Tuning a minibinder against an OB domain-containing protein

At the very end of our target, an OB domain-containing protein, sits a phenylalanine, offering its aromatic ring to a 74-residue helical minibinder. Every structure and binding effect here is inferred by computation, not observed in an experiment.

The target: MLDFLGDLRRTHMCGALRASDAEKKAVLMGWVNRRRDLGNLIFIDVRDRTGITQVVFHKENNPALHQKAGELRNEYVIAAIGAVKLREPNTINKNIGTGEIELIAEELRILNEAKQPQFLPGDSVAAQGGDCHSRLSFISGIF

The starting binder: SGELEETVRKFEEQMIKLIAKYGNEETVKVFNKHMKKIKSILKSPPSEKQMGYILDFIEDFMRVMAIKAREANQ

Modelled complex:
């Protein structure tokens, strides 16, 4: 089911949010780059031409919104509205410019369910967020 | 044992403590499902894709527990 955009206006490009934006409300528009379902939480990487912001959908806080996020597929075009929060230091993603923050979703609009606008560099399954050796090195240092 | 296997062992040990403190039934179910798969993968040297899966889960689940802890302490 597609939503209307209405009077909603983008406030930030997906690659632009930083730690200094913590506690601000943001409206992002882009496509679903990656969806990860961890049960109580669904994580969505929302992408535009400038980068990625990671968006969180929390079942216990908003079960209807969480269920709507469960409908997302890669390459859907969406608007995500929510509050910018700092990540805990051990969960910072050093591989993206927005990796010190996450967007805690309050609203979601599904604007297009059509197949992705980009072409086949996705034929190679590109590793997201850095190589496994450097990721392991960082993670092992936490424990 | 390799760096990955030791990291997974330490991750599991720490997450069990956080789950006891901040988790719920669904948290336990998700964790146990993925840890079972990870331990099966680690019976042999993992492929690059399998290593990516393991690291993805560790990163994602750490975020899950960090968010639950933050909300519990608000």
């Amino acid at each position: 089911m597609l939503d209307f955009l209405g009077d909603l206006r983008r406030t930030h490009m997906c690659g632009a949010l930083r730690a200094s934006d913590a506690e601000k409300k943001a409206v992002l528009m882009g496509w679903v780059n990656r969806r990860r379902d961890l049960g109580n939480l669904i994580f969505i990487d929302v992408r535009d031409r400038t980068g990625i912001t990671q968006v969180v959908f929390h079942k216990e806080n908003n079960p209807a919104l969480h269920q709507k996020a469960g409908e997302l597929r890669n390459e859907y075009v969406i608007a995500a509205i929510g509050a910018v929060k700092l990540r805990e230091p051990n969960t910072i993603n050093k591989n993206i410019g927005t990796g010190e923050i996450e967007l805690i979703a309050e609203e979601l609009r599904i604007l297009n369910e059509a197949k992705q606008p980009q072409f086949l560099p996705g034929d190679s399954v590109a590793a997201q967020g850095g190589d496994c050796h450097s990721r392991l090195s960082f993670i092992s240092g936490i424990f | 044992s390799g760096e990955l296997e030791e990291t997974v062992r330490k991750f599991e040990e720490q997450m069990i403590k956080l789950i006891a403190k901040y988790g719920n039934e669904e948290t336990v179910k998700v964790f146990n499902k993925h840890m079972k798969k990870i331990k099966s993968i680690l019976k042999s040297p993992p492929s690059e894709k399998q290593m990516g899966y393991i690291l993805d889960f560790i990163e994602d689940f750490m975020r899950v527990m960090a968010i639950k802890a933050r909300e519990a302490n608000q």

The binder's first helix lies against target L136, S140 and that final F143, and its second meets the loop from L38 to N40. Its third crosses target L41 and F43 and passes several arginines. Each round mutates the parent sequence, meaning the best binder so far, and is judged against it.

Round 1. Q: Real talk, is D to W at position 56, with E to Q at position 59, bad news for binding? A: Yes, predicted binding suffers, and the parent stays. Binder D56 forms salt bridges with target R34 and R135, and E59 also pairs with R135. W56 instead lies against target R34, R36 and Q128, while Q59 keeps only its contact with I139. Leaving R135 without either acidic partner may be the cost, but the mutations aren't tested separately.

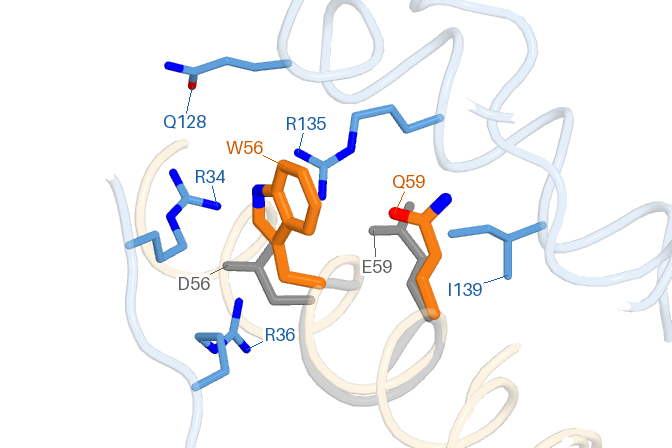
D to W at position 56 and E to Q at position 59 near target R34, R36, Q128, R135 and I139, with old side chains gray, new ones orange and target residues blue. Here and below, any dashes link polar atoms that lie close in one sampled model; the text counts only contacts that most of the models share.

Round 2. Q: Does R to E at position 63 cost us anything in binding? A: No, predicted binding holds, and the parent stays. Binder R63, on the third helix, pairs with target E102 but sits near the positive R36 and R87. E63 pairs with R87 and hydrogen bonds to Q54, but now faces the negative E102. Either charge seems to meet both attraction and repulsion here.

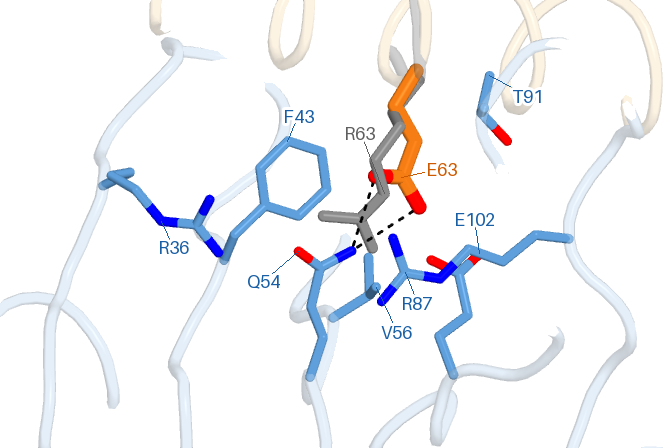
R to E at position 63, with target R36, F43, Q54, R87 and E102.

Round 3. Q: Could you tell me whether V to E at position 30 improves affinity? A: No, predicted affinity is steady, so we keep the parent. Binder V30, on the second helix, touches target L38. E30 does too and also reaches G39, but its charge finds no partner.

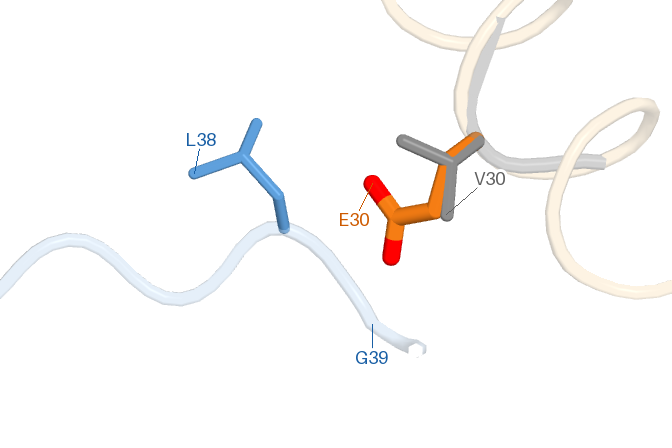
V to E at position 30, beside target L38 and G39.

Round 4. Q: Is the variant with R to Q at position 63 and K to F at position 68 a stronger binder? A: Yes, it is predicted to be stronger and becomes the parent. Binder Q63 still rests on target F43 and T91 and hydrogen bonds to Q54, giving up both the E102 salt bridge and the nearby like charges. F68 trades lysine's bonds to target N40 and E60 for packing against N40 and L41. A neutral residue among mixed charges and a ring beside a leucine both make sense, though either could account for the gain.

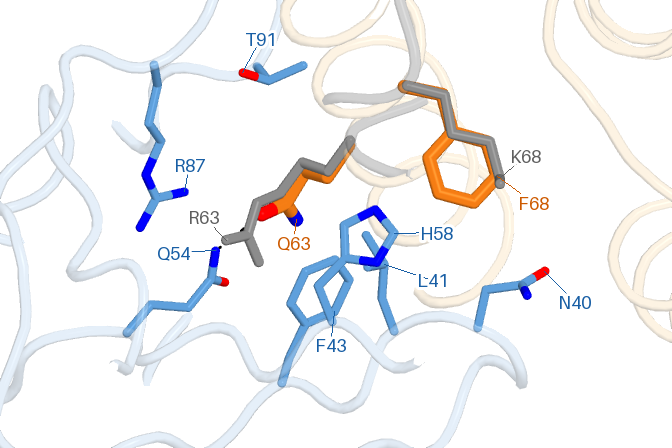
R to Q at position 63 and K to F at position 68, with target N40, L41, F43, Q54 and T91.

Round 5. Q: With F to P at position 11, E to K at position 26 and V to L at position 64, does the binder hold the target less well? A: Yes, far less well by prediction, and we discard it. No reliable binding arrangement emerges. In the parent, binder F11 touches target F143, E26 pairs with K59, and V64 sits on L38, L41 and F43. Proline could disrupt the first helix and lysine could repel target K59, but the cause is unresolved.

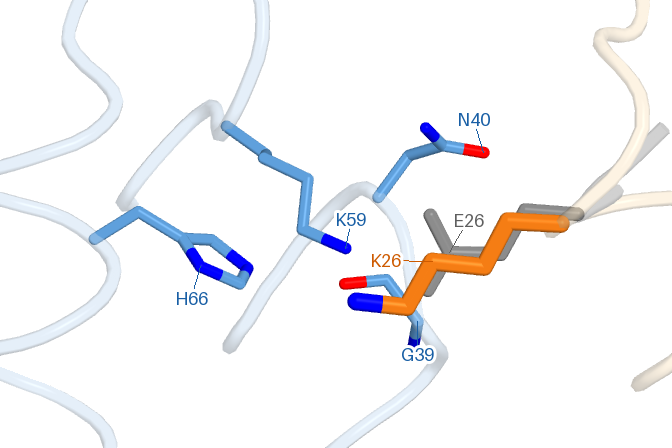
E to K at position 26, laid onto the parent's pose near target G39, N40 and K59.

Round 6. Q: Is E to I at position 26 bad news for binding? A: No, the prediction is neutral, and the parent stays. Binder I26 loses the salt bridge to target K59 and the hydrogen bond to N40, yet packs against both and G39. Binder N24 and the T27 backbone pick up hydrogen bonds to N40, which may compensate.

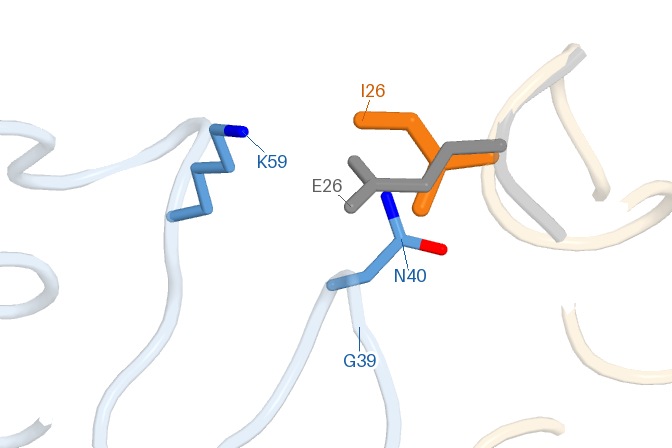
E to I at position 26, with target G39, N40 and K59.

Round 7. Q: Do E to I at position 3 and L to M at position 4 cost us any binding? A: No cost is predicted, and no gain, so neither is kept. Both first-helix positions still touch target L136, although the hydrogen bond from binder E3 to target S140 is gone. That bond looks dispensable.

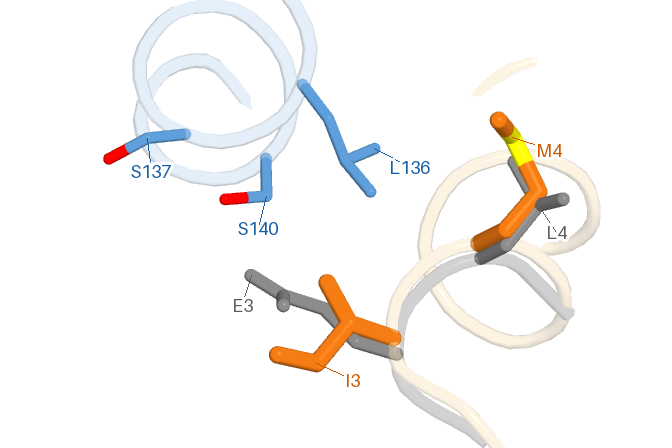
E to I at position 3 and L to M at position 4, near target L136, S137 and S140.

Round 8. Q: Would M to L at position 51, E to K at position 59 and V to L at position 64 improve affinity? A: No, predicted affinity drops, and the parent stays. Binder L51 touches target C132, as methionine does. K59 on the binder loses target R135 and I139 and only grazes N93, while L64 keeps L38 and L41 but loses F43. Reversing a charge beside arginine and loosening the hydrophobic fit are both plausible causes.

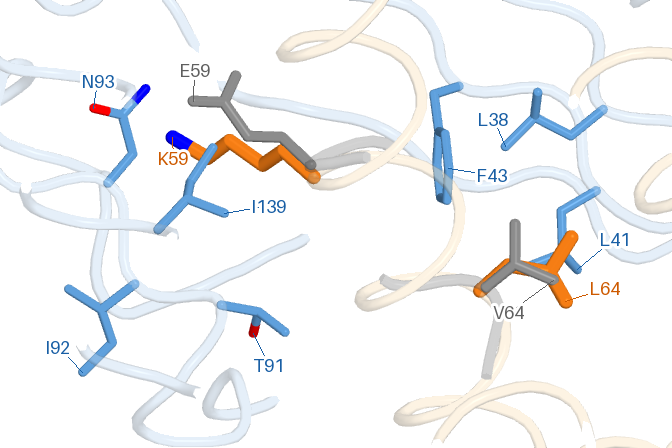
V to L at position 64 and E to K at position 59, with target L38, L41, F43, N93 and I139.

Round 9. Q: Is the variant with Q to R at position 14 a stronger binder? A: No, it is predicted to bind about as well, and we keep the parent. Either first-helix side chain lies against target F143. Binder Q63 gains a hydrogen bond to target E102, with no evident benefit.

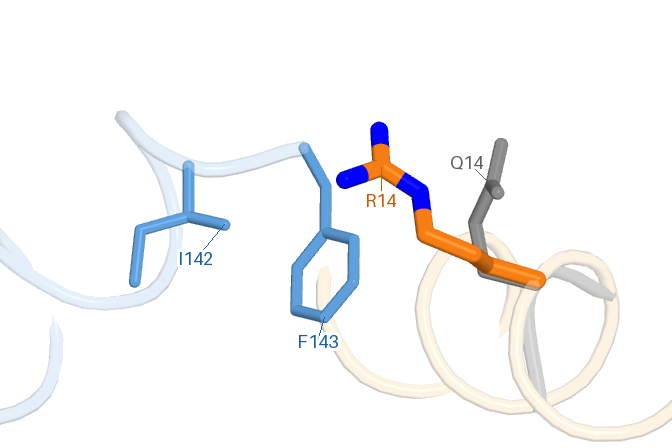
Q to R at position 14, beside target I142 and F143.

Round 10. Q: Does the variant with E to D at position 3, F to L at position 11 and I to G at position 67 bind less well? A: Yes, it is predicted to bind far less well and is dropped. The model cannot place it with confidence. Glycine removes the binder side chain covering target L41, F43, V56 and E102, and tends to destabilize helices. That makes it a suspect, though the shorter residues facing target S140 and F143 may contribute.

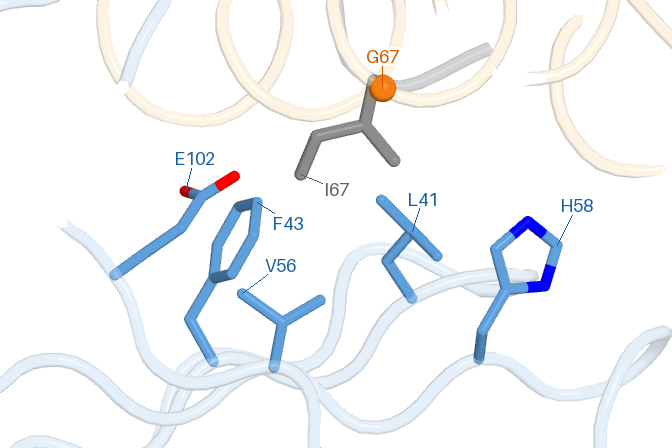
I to G at position 67, laid onto the parent's pose near target L41, F43, V56, H58 and E102.

Round 11. Q: Are E to H at position 26, E to L at position 59 and V to S at position 64 bad news for binding? A: Yes, predicted binding suffers badly, and the parent stays. The binder settles in a different pose, where its H26 and S64 make no lasting contact and L59 meets target M29. Losing the salt bridges to target K59 and R135 while putting a small polar residue on the hydrophobic patch may together undo the original fit.

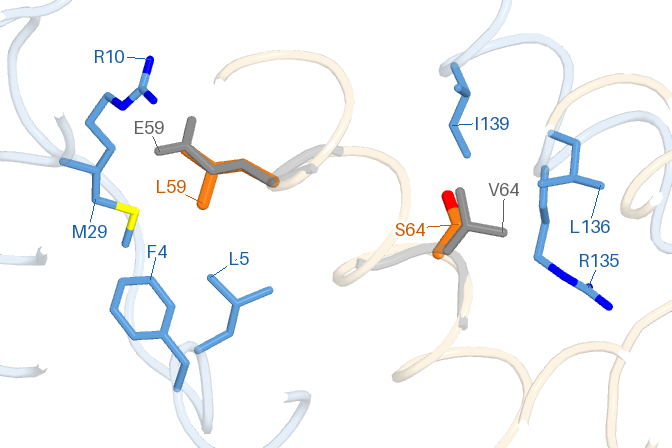
E to L at position 59 and V to S at position 64, with the old binder laid onto the new pose and target M29, R135, L136 and I139 drawn.

Round 12. Q: Does D to Q at position 56 cost us anything? A: No, it gains predicted binding and becomes the parent. Binder Q56 gives up the salt bridges to target R34 and R135, instead hydrogen bonding to R34 and lying along R36. The longer neutral side chain may simply fit these arginines better, and binder E59 remains to pair with R135, unlike in round 1.

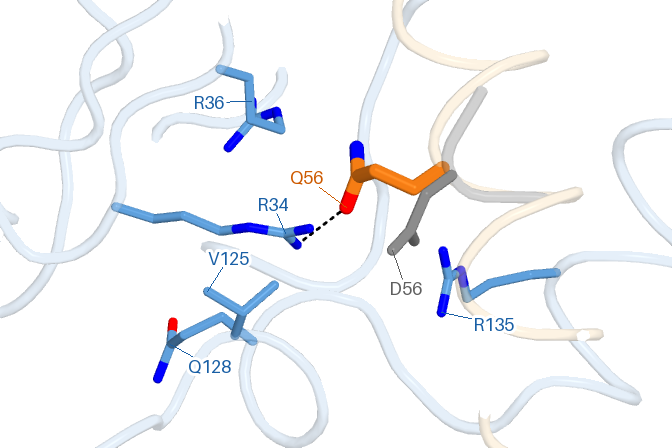
D to Q at position 56, with target R34, R36 and R135.

Round 13. Q: Could you tell me whether E to M at position 3, Q to R at position 14 and I to T at position 16 improve affinity? A: Yes, predicted affinity improves, and all three enter the parent. Binder M3 packs against target L136 and S140 without the old hydrogen bond. R14 stays on target F143 and now bonds to the I142 backbone, while position 16 has no stable target contact before or after. R14 alone is neutral in round 9, on an earlier parent, so the source of the gain is unclear.

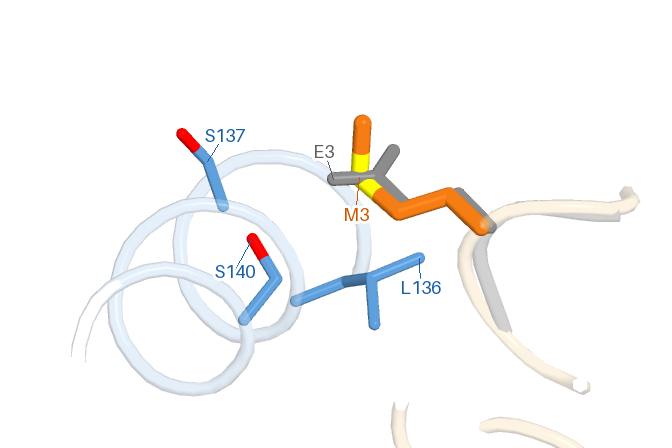
E to M at position 3, with target L136, S137 and S140.

Round 14. Q: Is the variant with Q to K at position 56 a stronger binder? A: No, it is predicted to be weaker, and glutamine stays. Binder K56 loses the hydrogen bond to target R34 and brings a positive charge up against R36. Repulsion is the likely explanation.

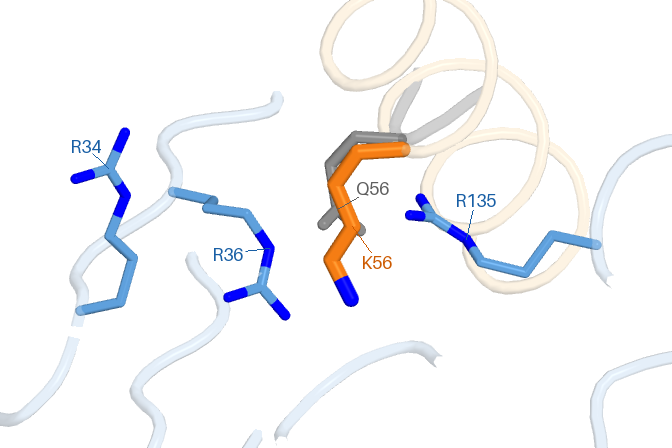
Q to K at position 56, with target R34, R36 and R135.

Round 15. Q: With F to Y at position 11 and M to Y at position 15, does the binder hold on less well? A: Yes, less well in the prediction, so we keep the parent. Binder Y11 still touches target F143, and Y15 packs against it where methionine only brushes it. These contacts don't explain the loss, though the added bulk might strain the binder's own packing.

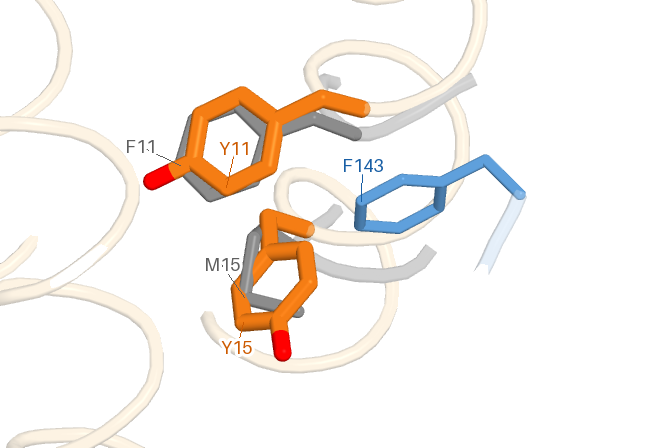
F to Y at position 11 and M to Y at position 15, beside target F143.

Round 16. Q: Real talk, is D to E at position 60 bad news for binding? A: Yes, predicted binding falls sharply, and aspartate stays. Binder E60 keeps the salt bridge to target R36 and the contacts with L38 and F43, but binder F57 loses touch with L38. The contacts hardly account for so large a drop. Perhaps the extra methylene crowds a snug spot.

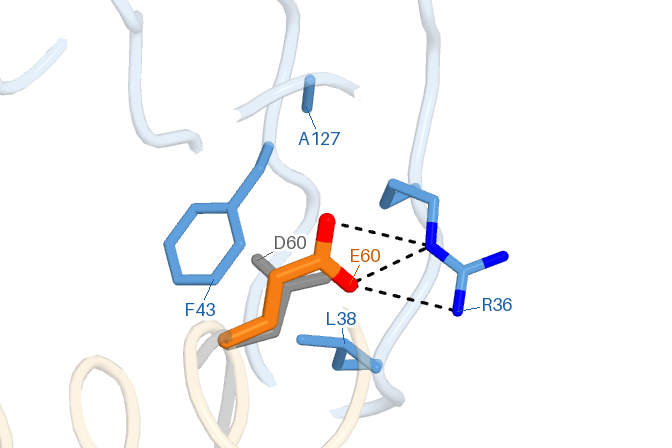
D to E at position 60, with target R36, L38, F43 and A127.

Round 17. Q: Does K to L at position 10 cost us any binding? A: No, predicted binding holds, and the parent stays. Both binder side chains rest against target F143, which suggests that a stretch of hydrocarbon is enough here.

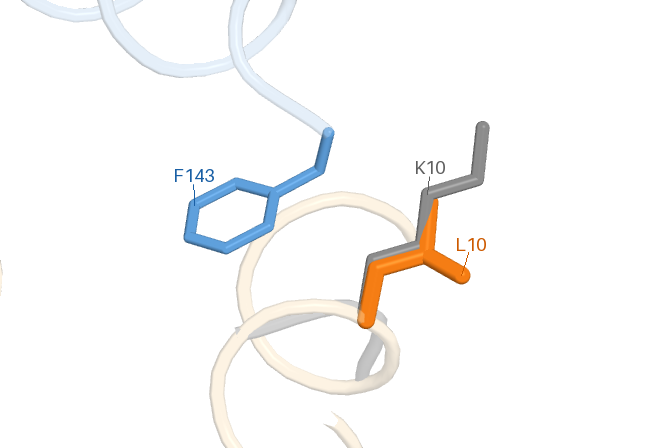
K to L at position 10, beside target F143.

Round 18. Q: Would R to Y at position 14, D to Q at position 60 and R to Q at position 70 improve affinity? A: No, predicted affinity drops steeply, and we discard the variant. No trustworthy pose is found. The mutations remove the binder side chains that bond to the target's I142 backbone, R36, E102 and L86 backbone. Round 16 makes position 60 a suspect, but doesn't clear the other two.

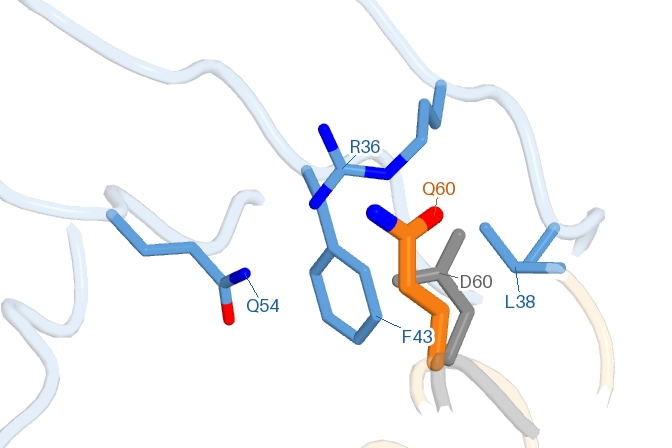
D to Q at position 60, laid onto the parent's pose near target R36, L38, F43 and Q54.

The best design is the round 13 parent, carrying M3, R14, T16, Q56, Q63 and F68. It is predicted to bind far better than the starting binder, with a confidently modelled interface.

The final binder: SGMLEETVRKFEERMTKLIAKYGNEETVKVFNKHMKKIKSILKSPPSEKQMGYILQFIEDFMQVMAIFAREANQ

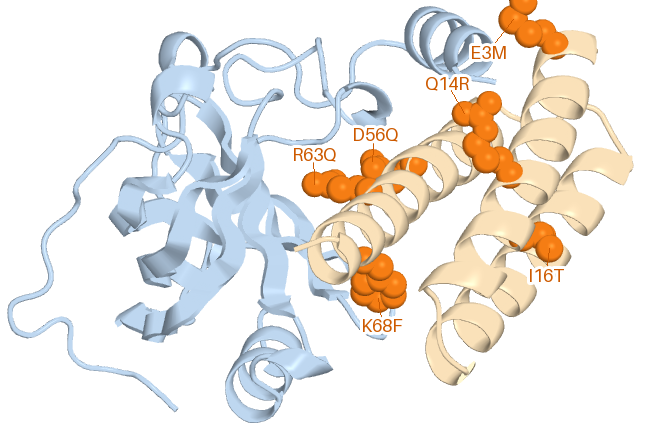
The final complex, with the target pale blue, the binder pale orange and side chains that differ from the start as orange spheres.

So what does this target want? The predictions favor a third helix that covers target L38, L41, F43 and V56 with hydrophobic side chains: V64, I67 and F68. Among the target's arginines, they favor a short acid at binder position 60 for R36 and neutral glutamine at 56. Glutamine at 63 also suits its mixed-charge surroundings, though it only wins alongside F68. Binder E59 and R70 look worth keeping for target R135 and E102, but are only ever changed together with other positions.

On the first helix, the predictions favor M3 against target L136 and F11 and R14 against F143, again on evidence from combined mutations. Binder positions 10, 26 and 30 each tolerate a quite different side chain. The things to avoid are lysine at 56, a longer side chain at 60, paired tyrosines at 11 and 15 and, less certainly, replacing V64 or putting proline or glycine in the contact helices.